Student: The target is a pathogenicity island protein, or possibly one domain of it: MQQEQDQSLKLVKLQLKYHNLSGQIEAYDKSLKEIRYTRDLYNKYLSMNNEDAFAGLEMVEDEITDKLRSAIKEFQKVVKALDKLNGVESDNKVTDLTEWRKVNQ

The starting binder is a nanobody: QVQLVESGGGLVQAGGSLRLSCAASRSIRGIVVMGWYRQAPGKQRELVADILRSGSTNYADSVKGRFTIARDNAKNTAYLQMNSLKPEDTAVYYCNALRIGSTIEDLWGQGTQVTVSS

A model of the two together, with the target as the first chain:
Amino acid sequence: MQQEQDQSLKLVKLQLKYHNLSGQIEAYDKSLKEIRYTRDLYNKYLSMNNEDAFAGLEMVEDEITDKLRSAIKEFQKVVKALDKLNGVESDNKVTDLTEWRKVNQ
Amino acid sequence: QVQLVESGGGLVQAGGSLRLSCAASRSIRGIVVMGWYRQAPGKQRELVADILRSGSTNYADSVKGRFTIARDNAKNTAYLQMNSLKPEDTAVYYCNALRIGSTIEDLWGQGTQVTVSS
Repeated sequence: MQQEQDQSLKLVKLQLKYHNLSGQIEAYDKSLKEIRYTRDLYNKYLSMNNEDAFAGLEMVEDEITDKLRSAIKEFQKVVKALDKLNGVESDNKVTDLTEWRKVNQ
Repeated sequence: QVQLVESGGGLVQAGGSLRLSCAASRSIRGIVVMGWYRQAPGKQRELVADILRSGSTNYADSVKGRFTIARDNAKNTAYLQMNSLKPEDTAVYYCNALRIGSTIEDLWGQGTQVTVSS
């Protein structure tokens, strides 16, 4: 009873992380598209612009890229933990979910 | 239902080159990142290189300057050009992709063996 409650709470926490990180990844990816679009417009139509504006866009792009990469890394940890809780324990199938995904069943 | 299919592995002498390819089994959009991980016997799987949809690349320190990752979004394919190969590069190389569908999907290939002889 206590152990089942602990596993259920752990599962809920991981599912919440999964959805939060999914949202972060989508948002950062979209933001990078918009930043790159804006920079391309500036390069094409505002070639005489000041250098500080381009440096600022590059700084923001780098920051969001770092955040996206961090979110991807955390997302993959959460997926691995969810696979361990949901697939390997309950089914006694010799194939864990990571191996199943590798073979693209 | 998307599968990742790796190709291009094999046996090569030290100093040689190989080109790995990873293709999605069907045309899809929403692949945020594609890349390769590798795992040598008795070691943990490690990131080798990845490339974001934006074109931003990331490399493990051990392969910088020797490996180049590229991506053809029209073909849903990533390429890993591996130059100046060393025996230490011997491993199974796994393609990985994250896809935006109804949620984010973590996709893995089956792996391709790369063996670098001294």

Numbering runs sequentially along each chain, without an antibody scheme. Where do they meet?

Tutor: On a helical face of the target, where Y18, S22, E26 and D29 lie alongside L68, R69, I72, F75 and Q76. All three CDRs and a little framework take part. None of these binders has been made or assayed, so every structure and outcome is a prediction.

Student: The binder's L98, in CDR3, rests against target I72 and F75. Which way does L98→I shift affinity?

Tutor: Upward; predicted affinity rises. The pose adjusts, and I98 keeps both partners while adding target Q76. Branching nearer the backbone probably fits this largely nonpolar patch better. This variant becomes the current lead.

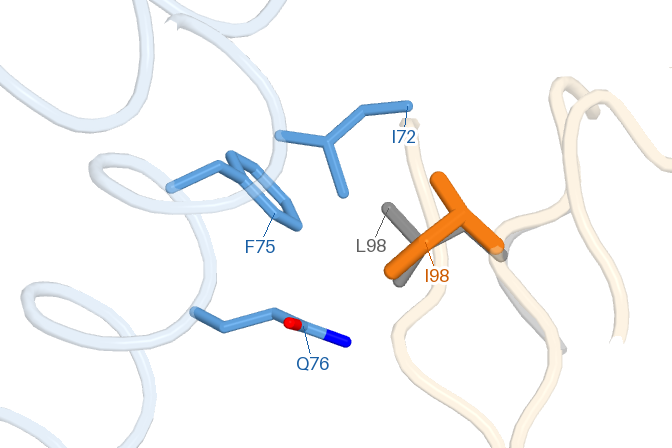
L98→I beside target I72, F75 and Q76, with the old side chain gray, the new one orange and target residues blue. Throughout, dashed lines are the polar contacts of just the one model drawn; the text follows the consensus of the predictions, so the two can differ.

Student: In CDR2, L52 lies against target R69, and S56 hydrogen-bonds to it. Do L52→F and S56→R together weaken the interaction?

Tutor: Yes, in the model they do. The binder docks differently, with F52 on target D62, T65 and D66, and R56 forming salt bridges to target E63 and D66. Arginine may prefer that acidic stretch to R69, but the new contacts apparently fail to replace the old. Neither substitution is kept.

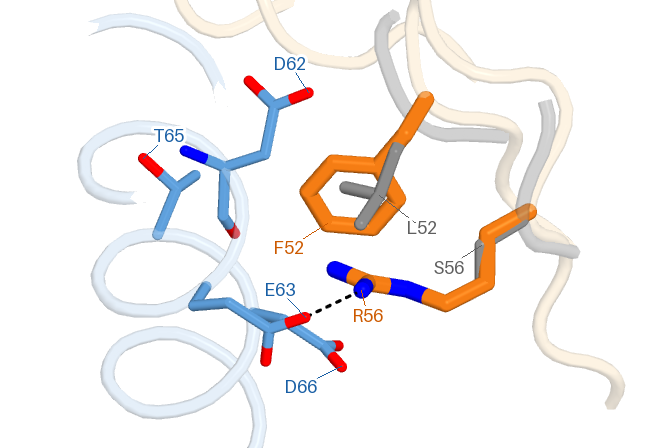
L52→F and S56→R near target D62, E63, T65 and D66, with the old binder laid onto the new pose.

Student: The binder's I98 touches target I72, F75 and Q76. Does I98→T compromise binding?

Tutor: Yes, it is predicted to. T98 only grazes target I72. Threonine branches like isoleucine but is smaller and polar, so the patch seems to need hydrophobic bulk too. I98 stays.

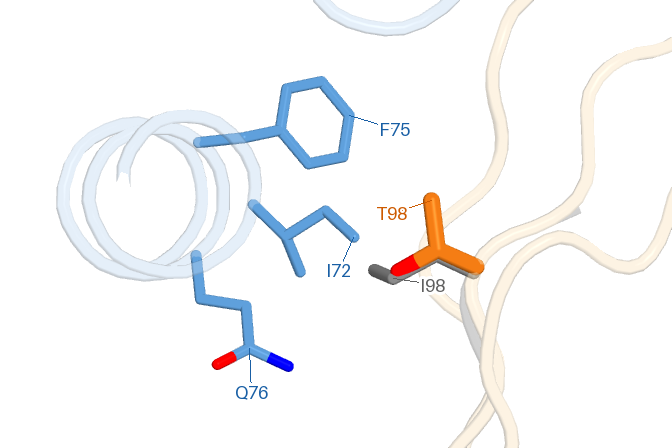
I98→T beside target I72, F75 and Q76.

Student: V32 in CDR1 contacts target D29 and L68, and I100 in CDR3 contacts target E26. Is V32→I with I100→Y an improvement?

Tutor: No, a predicted step backward. In a shifted pose, Y100 still meets target E26 and the binder's S54 reaches target R36, but I32 keeps only target D29. Losing that nonpolar L68 contact may matter, though either substitution could be responsible.

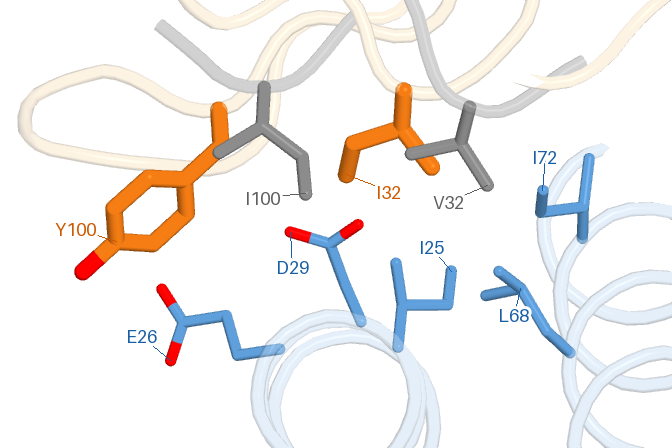
V32→I and I100→Y among target I25, E26, D29, L68 and I72.

Student: I104 in CDR3 sits on target S22 and F75, and makes a backbone hydrogen bond to target Y18. Which way does I104→L move affinity?

Tutor: Neither way; it is likely unchanged. L104 keeps all three and adds target I25, while the binder's V32 and N58 pick up target I25 and R69. The extra contacts bring no clear gain, so the current lead stands.

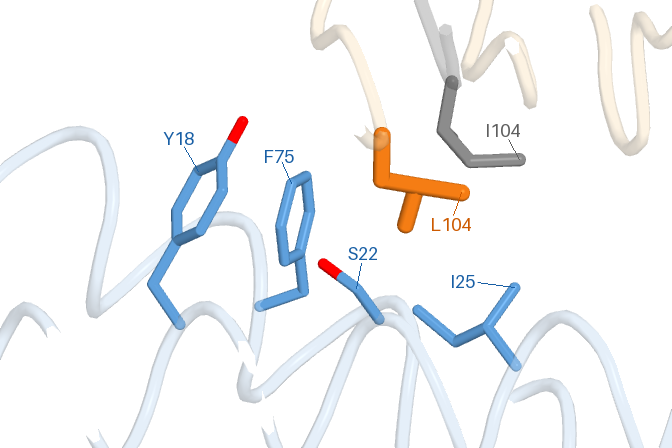
I104→L beside target Y18, S22, I25 and F75.

Student: N58 in CDR2 just brushes target R69. Does N58→K weaken the interaction?

Tutor: No, the modelled interaction is essentially unaffected. The pose moves and K58 leans on target R69. Closer packing may be offset by bringing two positive charges together. N58 stays.

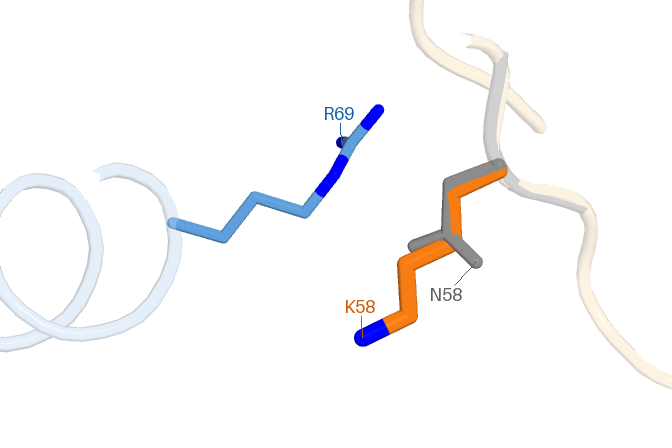
N58→K beside target R69, with the old binder laid onto the new pose.

Student: Back to the binder's I104, against target Y18, S22 and F75. Does I104→T compromise binding?

Tutor: No, it is a predicted improvement. T104 keeps the Y18 bond and F75 contact, and now hydrogen-bonds to target S22. With a shift in pose, the binder's V32 and I100 reach target I25, and its N58 meets target R69. Threonine probably suits this mixed site by offering a hydroxyl to the serine and carbon to the ring. The current lead now carries I98 and T104.

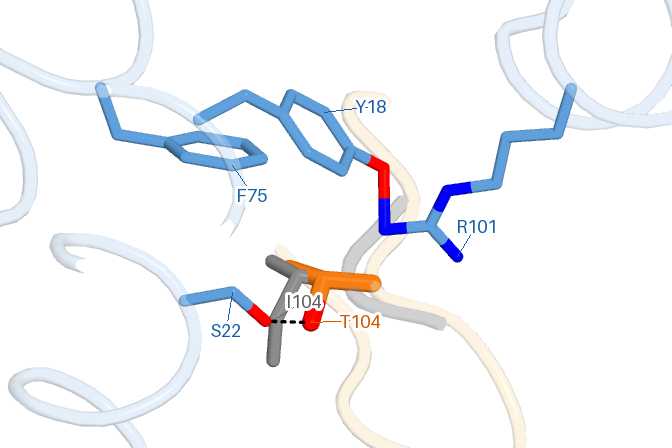
I104→T near target Y18, S22 and F75, with the old binder laid onto the new pose.

Student: The binder's V32 now touches target I25, D29 and L68, and its I100 touches target I25 and E26. Is V32→I with I100→T an improvement?

Tutor: No, predicted binding declines. The binder settles differently, with I32 on target E61 and T65, and T100 hydrogen-bonded to target E61. Both pairs containing V32→I lose ground, which casts suspicion on the larger side chain without isolating it.

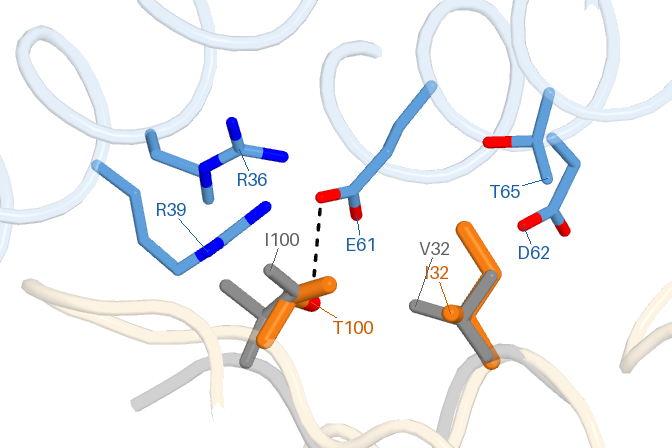
V32→I and I100→T near target R36, E61 and T65, with the old binder laid onto the new pose.

Student: D50 in CDR2 forms a salt bridge with target R69, and E105 in CDR3 lies near the like-charged target D96. Where do D50→F and E105→P send affinity?

Tutor: Sharply downward in the prediction, with no reliable placement of the binder. Phenylalanine cannot make the salt bridge, and proline might distort CDR3. Either could outweigh any relief of repulsion.

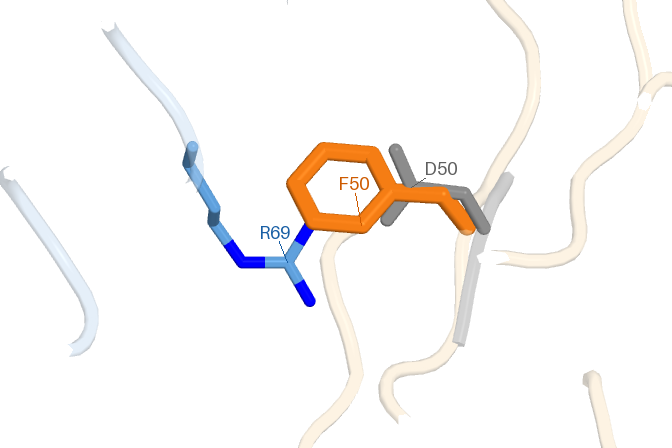
D50→F beside target R69, with the variant laid onto the earlier pose.

Student: Take the binder's D50 again, paired with target R69, and its T104, against target Y18, S22 and F75. Do D50→K and T104→Y weaken the interaction?

Tutor: Yes, severely in the model, and no trustworthy pose emerges. Lysine would face a like charge in target R69, while tyrosine may crowd the threonine's site. Their effects cannot be separated.

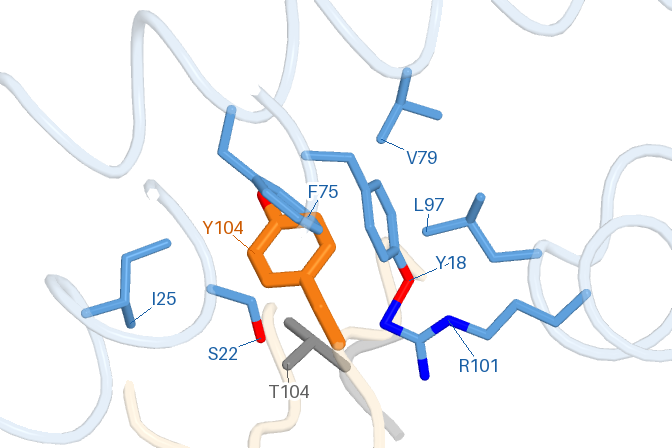
T104→Y near target Y18, S22, I25 and F75, with the variant laid onto the earlier pose.

Student: R53 in CDR2 makes a salt bridge to target D29. D106 in CDR3 hydrogen-bonds to target Q76 and touches target V79. Does R53→Y with D106→T compromise binding?

Tutor: Yes, it is expected to. The pose shifts, Y53 rests on target K33, and T106 only skims target F75, Q76 and V79. The binder's S56 also loses a hydrogen bond to target R69. Giving up these polar links together probably explains the decline.

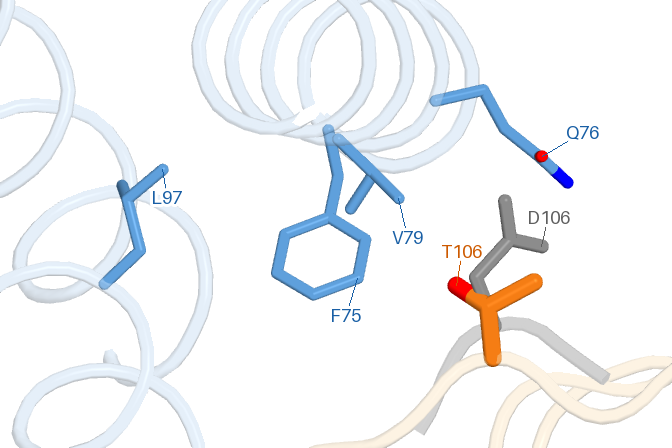
D106→T near target F75, Q76 and V79.

Student: The binder's T104 bonds to target Y18 and S22 and lies on F75. Is T104→E alone an improvement?

Tutor: No, it is a large predicted step backward. The binder adopts another pose, in which E104 hardly reaches target R101 and all three earlier contacts are gone. A site that accepts isoleucine, leucine and threonine seems ill suited to a long, charged side chain.

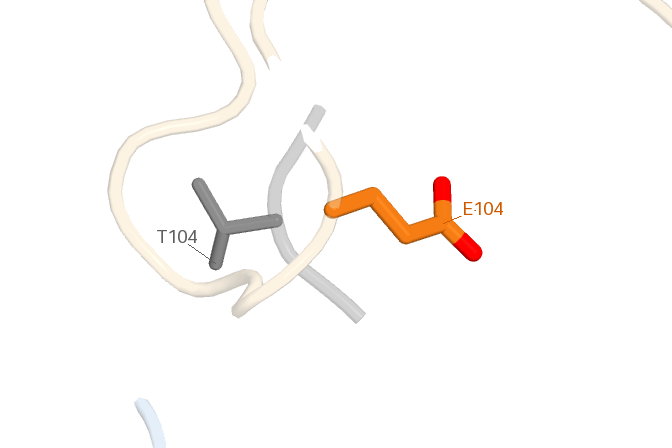
T104→E, with the old binder laid onto the new pose and no target residue near enough to draw.

Student: V33 in CDR1 sits on target I72, and N58 in CDR2 on target R69. Which way do V33→D and N58→Y shift affinity?

Tutor: Steeply downward, as computed, leaving no dependable pose. Burying a carboxylate against isoleucine is a plausible cause, although the tyrosine may contribute.

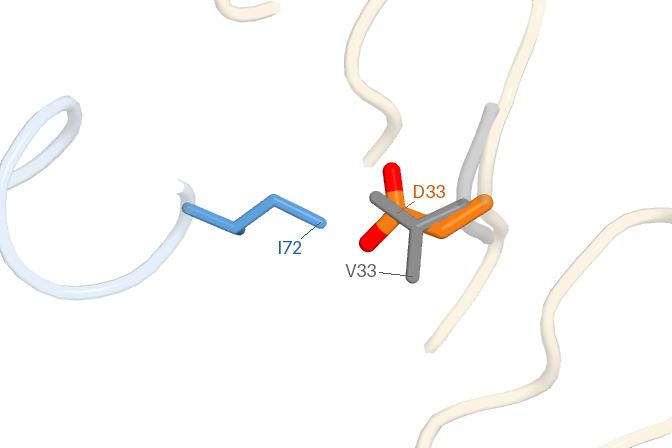
V33→D beside target I72, with the variant laid onto the earlier pose.

Student: The binder's D106 contacts target Q76 and V79. Does D106→G by itself weaken the interaction?

Tutor: Yes, the modelled interaction weakens. G106 scarcely meets target F75, and as the pose shifts, the binder's I98 trades target Q76 for I72. The aspartate's hydrogen bond likely matters, and glycine may also loosen the loop. D106 stays.

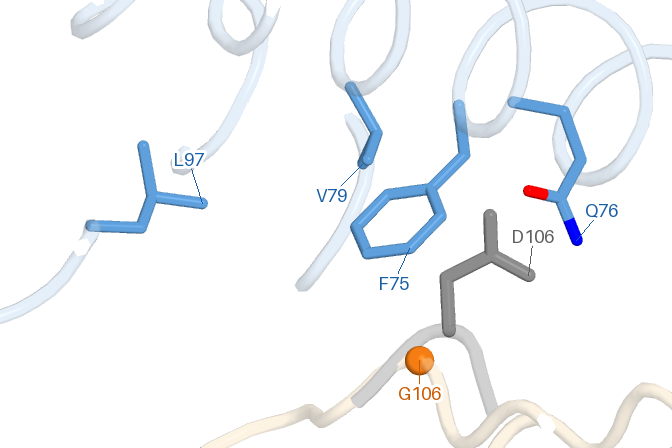
D106→G near target F75, Q76 and V79.

Student: The binder's V33 touches target I72, while I51 in CDR2 has no lasting target contact. Does V33→L with I51→E compromise binding?

Tutor: No, predicted binding improves, and both join the current lead. L33 stays on target I72, and E51 still has no stable partner. In the adjusted pose, the binder's I98 gains target I72 but loses F75, and its D106 lies closer against target Q76. Its N58 and I100 let go of target R69 and I25. Leucine may fill the space by I72 better, but these mixed changes don't settle the cause, and neither substitution is isolated.

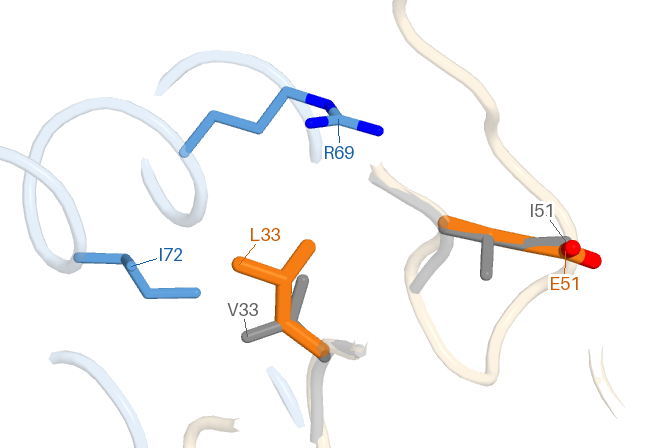
V33→L and I51→E, with target R69 and I72.

Student: The binder's S56 hydrogen-bonds to target R69 through backbone and side chain, and its I100 touches target E26. Is S56→T with I100→A an improvement?

Tutor: No, it is predicted to be far worse. The binder docks another way, with T56 bonded to target D66 and A100 on target R36. An added methyl at one position or lost bulk at the other may unsettle the original fit.

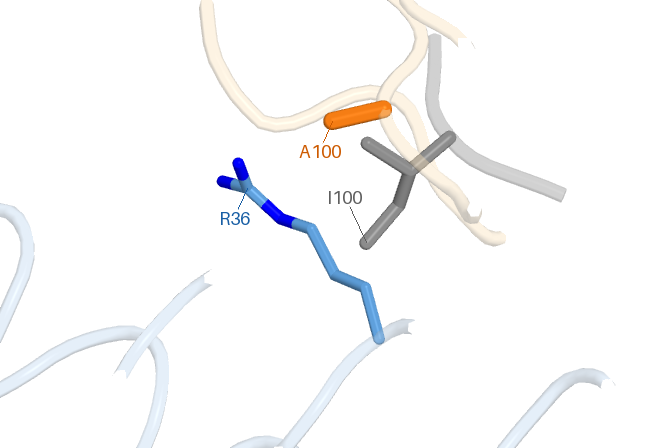
I100→A near target R36, with the old binder laid onto the new pose.

Student: Again the binder's S56, bonded to target R69, now with N96 in CDR3, bonded to target Q76. Where do S56→A and N96→S take affinity?

Tutor: Downward; it likely drops. A56 keeps only the backbone bond, and S96 seems too short to engage target Q76. The binder's I98 regains target F75, but its S54 and D106 lose hydrogen bonds to target R36 and Q76. The thinner polar network is the probable cost.

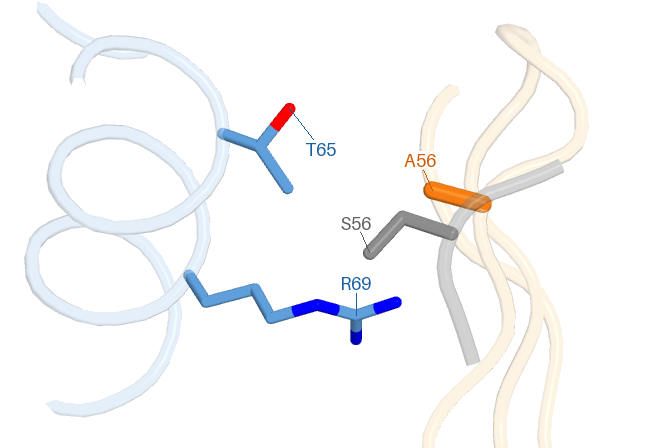
S56→A near target T65 and R69.

Student: The binder's L33 rests on target I72, and its I100 on target E26. Do L33→R and I100→Y weaken the interaction?

Tutor: Yes, greatly in the prediction, and no credible pose remains. An earlier variant with Y100 still docked, so charge against target I72 is the likelier culprit, though that remains an inference.

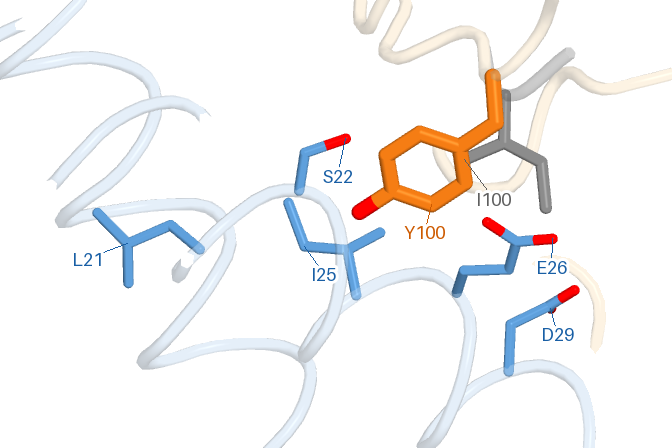
I100→Y near target S22, I25, E26 and D29, with the variant laid onto the earlier pose.

Student: Which design comes out best overall?

Tutor: The one carrying V33→L, I51→E, L98→I and I104→T, which has a confidently modelled interface and is predicted to bind far better than the start: QVQLVESGGGLVQAGGSLRLSCAASRSIRGIVLMGWYRQAPGKQRELVADELRSGSTNYADSVKGRFTIARDNAKNTAYLQMNSLKPEDTAVYYCNAIRIGSTTEDLWGQGTQVTVSS

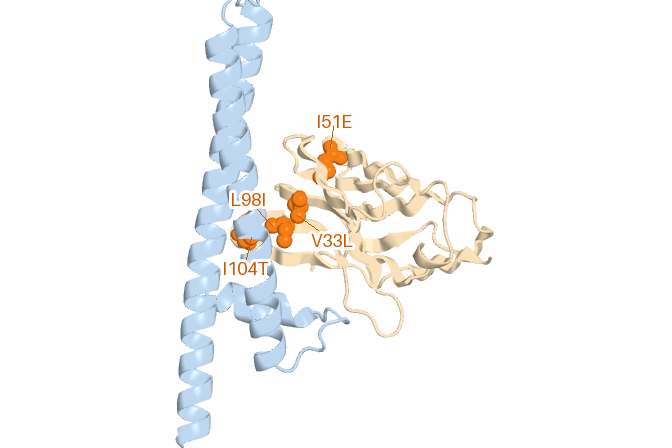
The final complex, with the target pale blue, the binder pale orange and the side chains that differ from the start as orange spheres.

Student: So what does this target want from a binder?

Tutor: The predictions favor hydrophobic side chains around target I72, with isoleucine at binder position 98 and leucine at 33, the latter seen only alongside E51. At 104 they favor a small hydroxyl-bearing residue between target S22 and F75.

The best design surrounds these with polar partners: binder D50 and S56 for target R69, binder R53 for target D29, and binder Y37, N96 and D106 for target Q76. It also retains V32, L52 and I100. Support for most of these comes from paired substitutions or contacts alone, and is firmest for D106.

The predictions disfavor a small polar residue at 98, glutamate at 104 and glycine at 106. More tentatively, they argue against charge at 33, extra bulk at 32, and giving up the salt bridge and hydrogen bonds to target R69.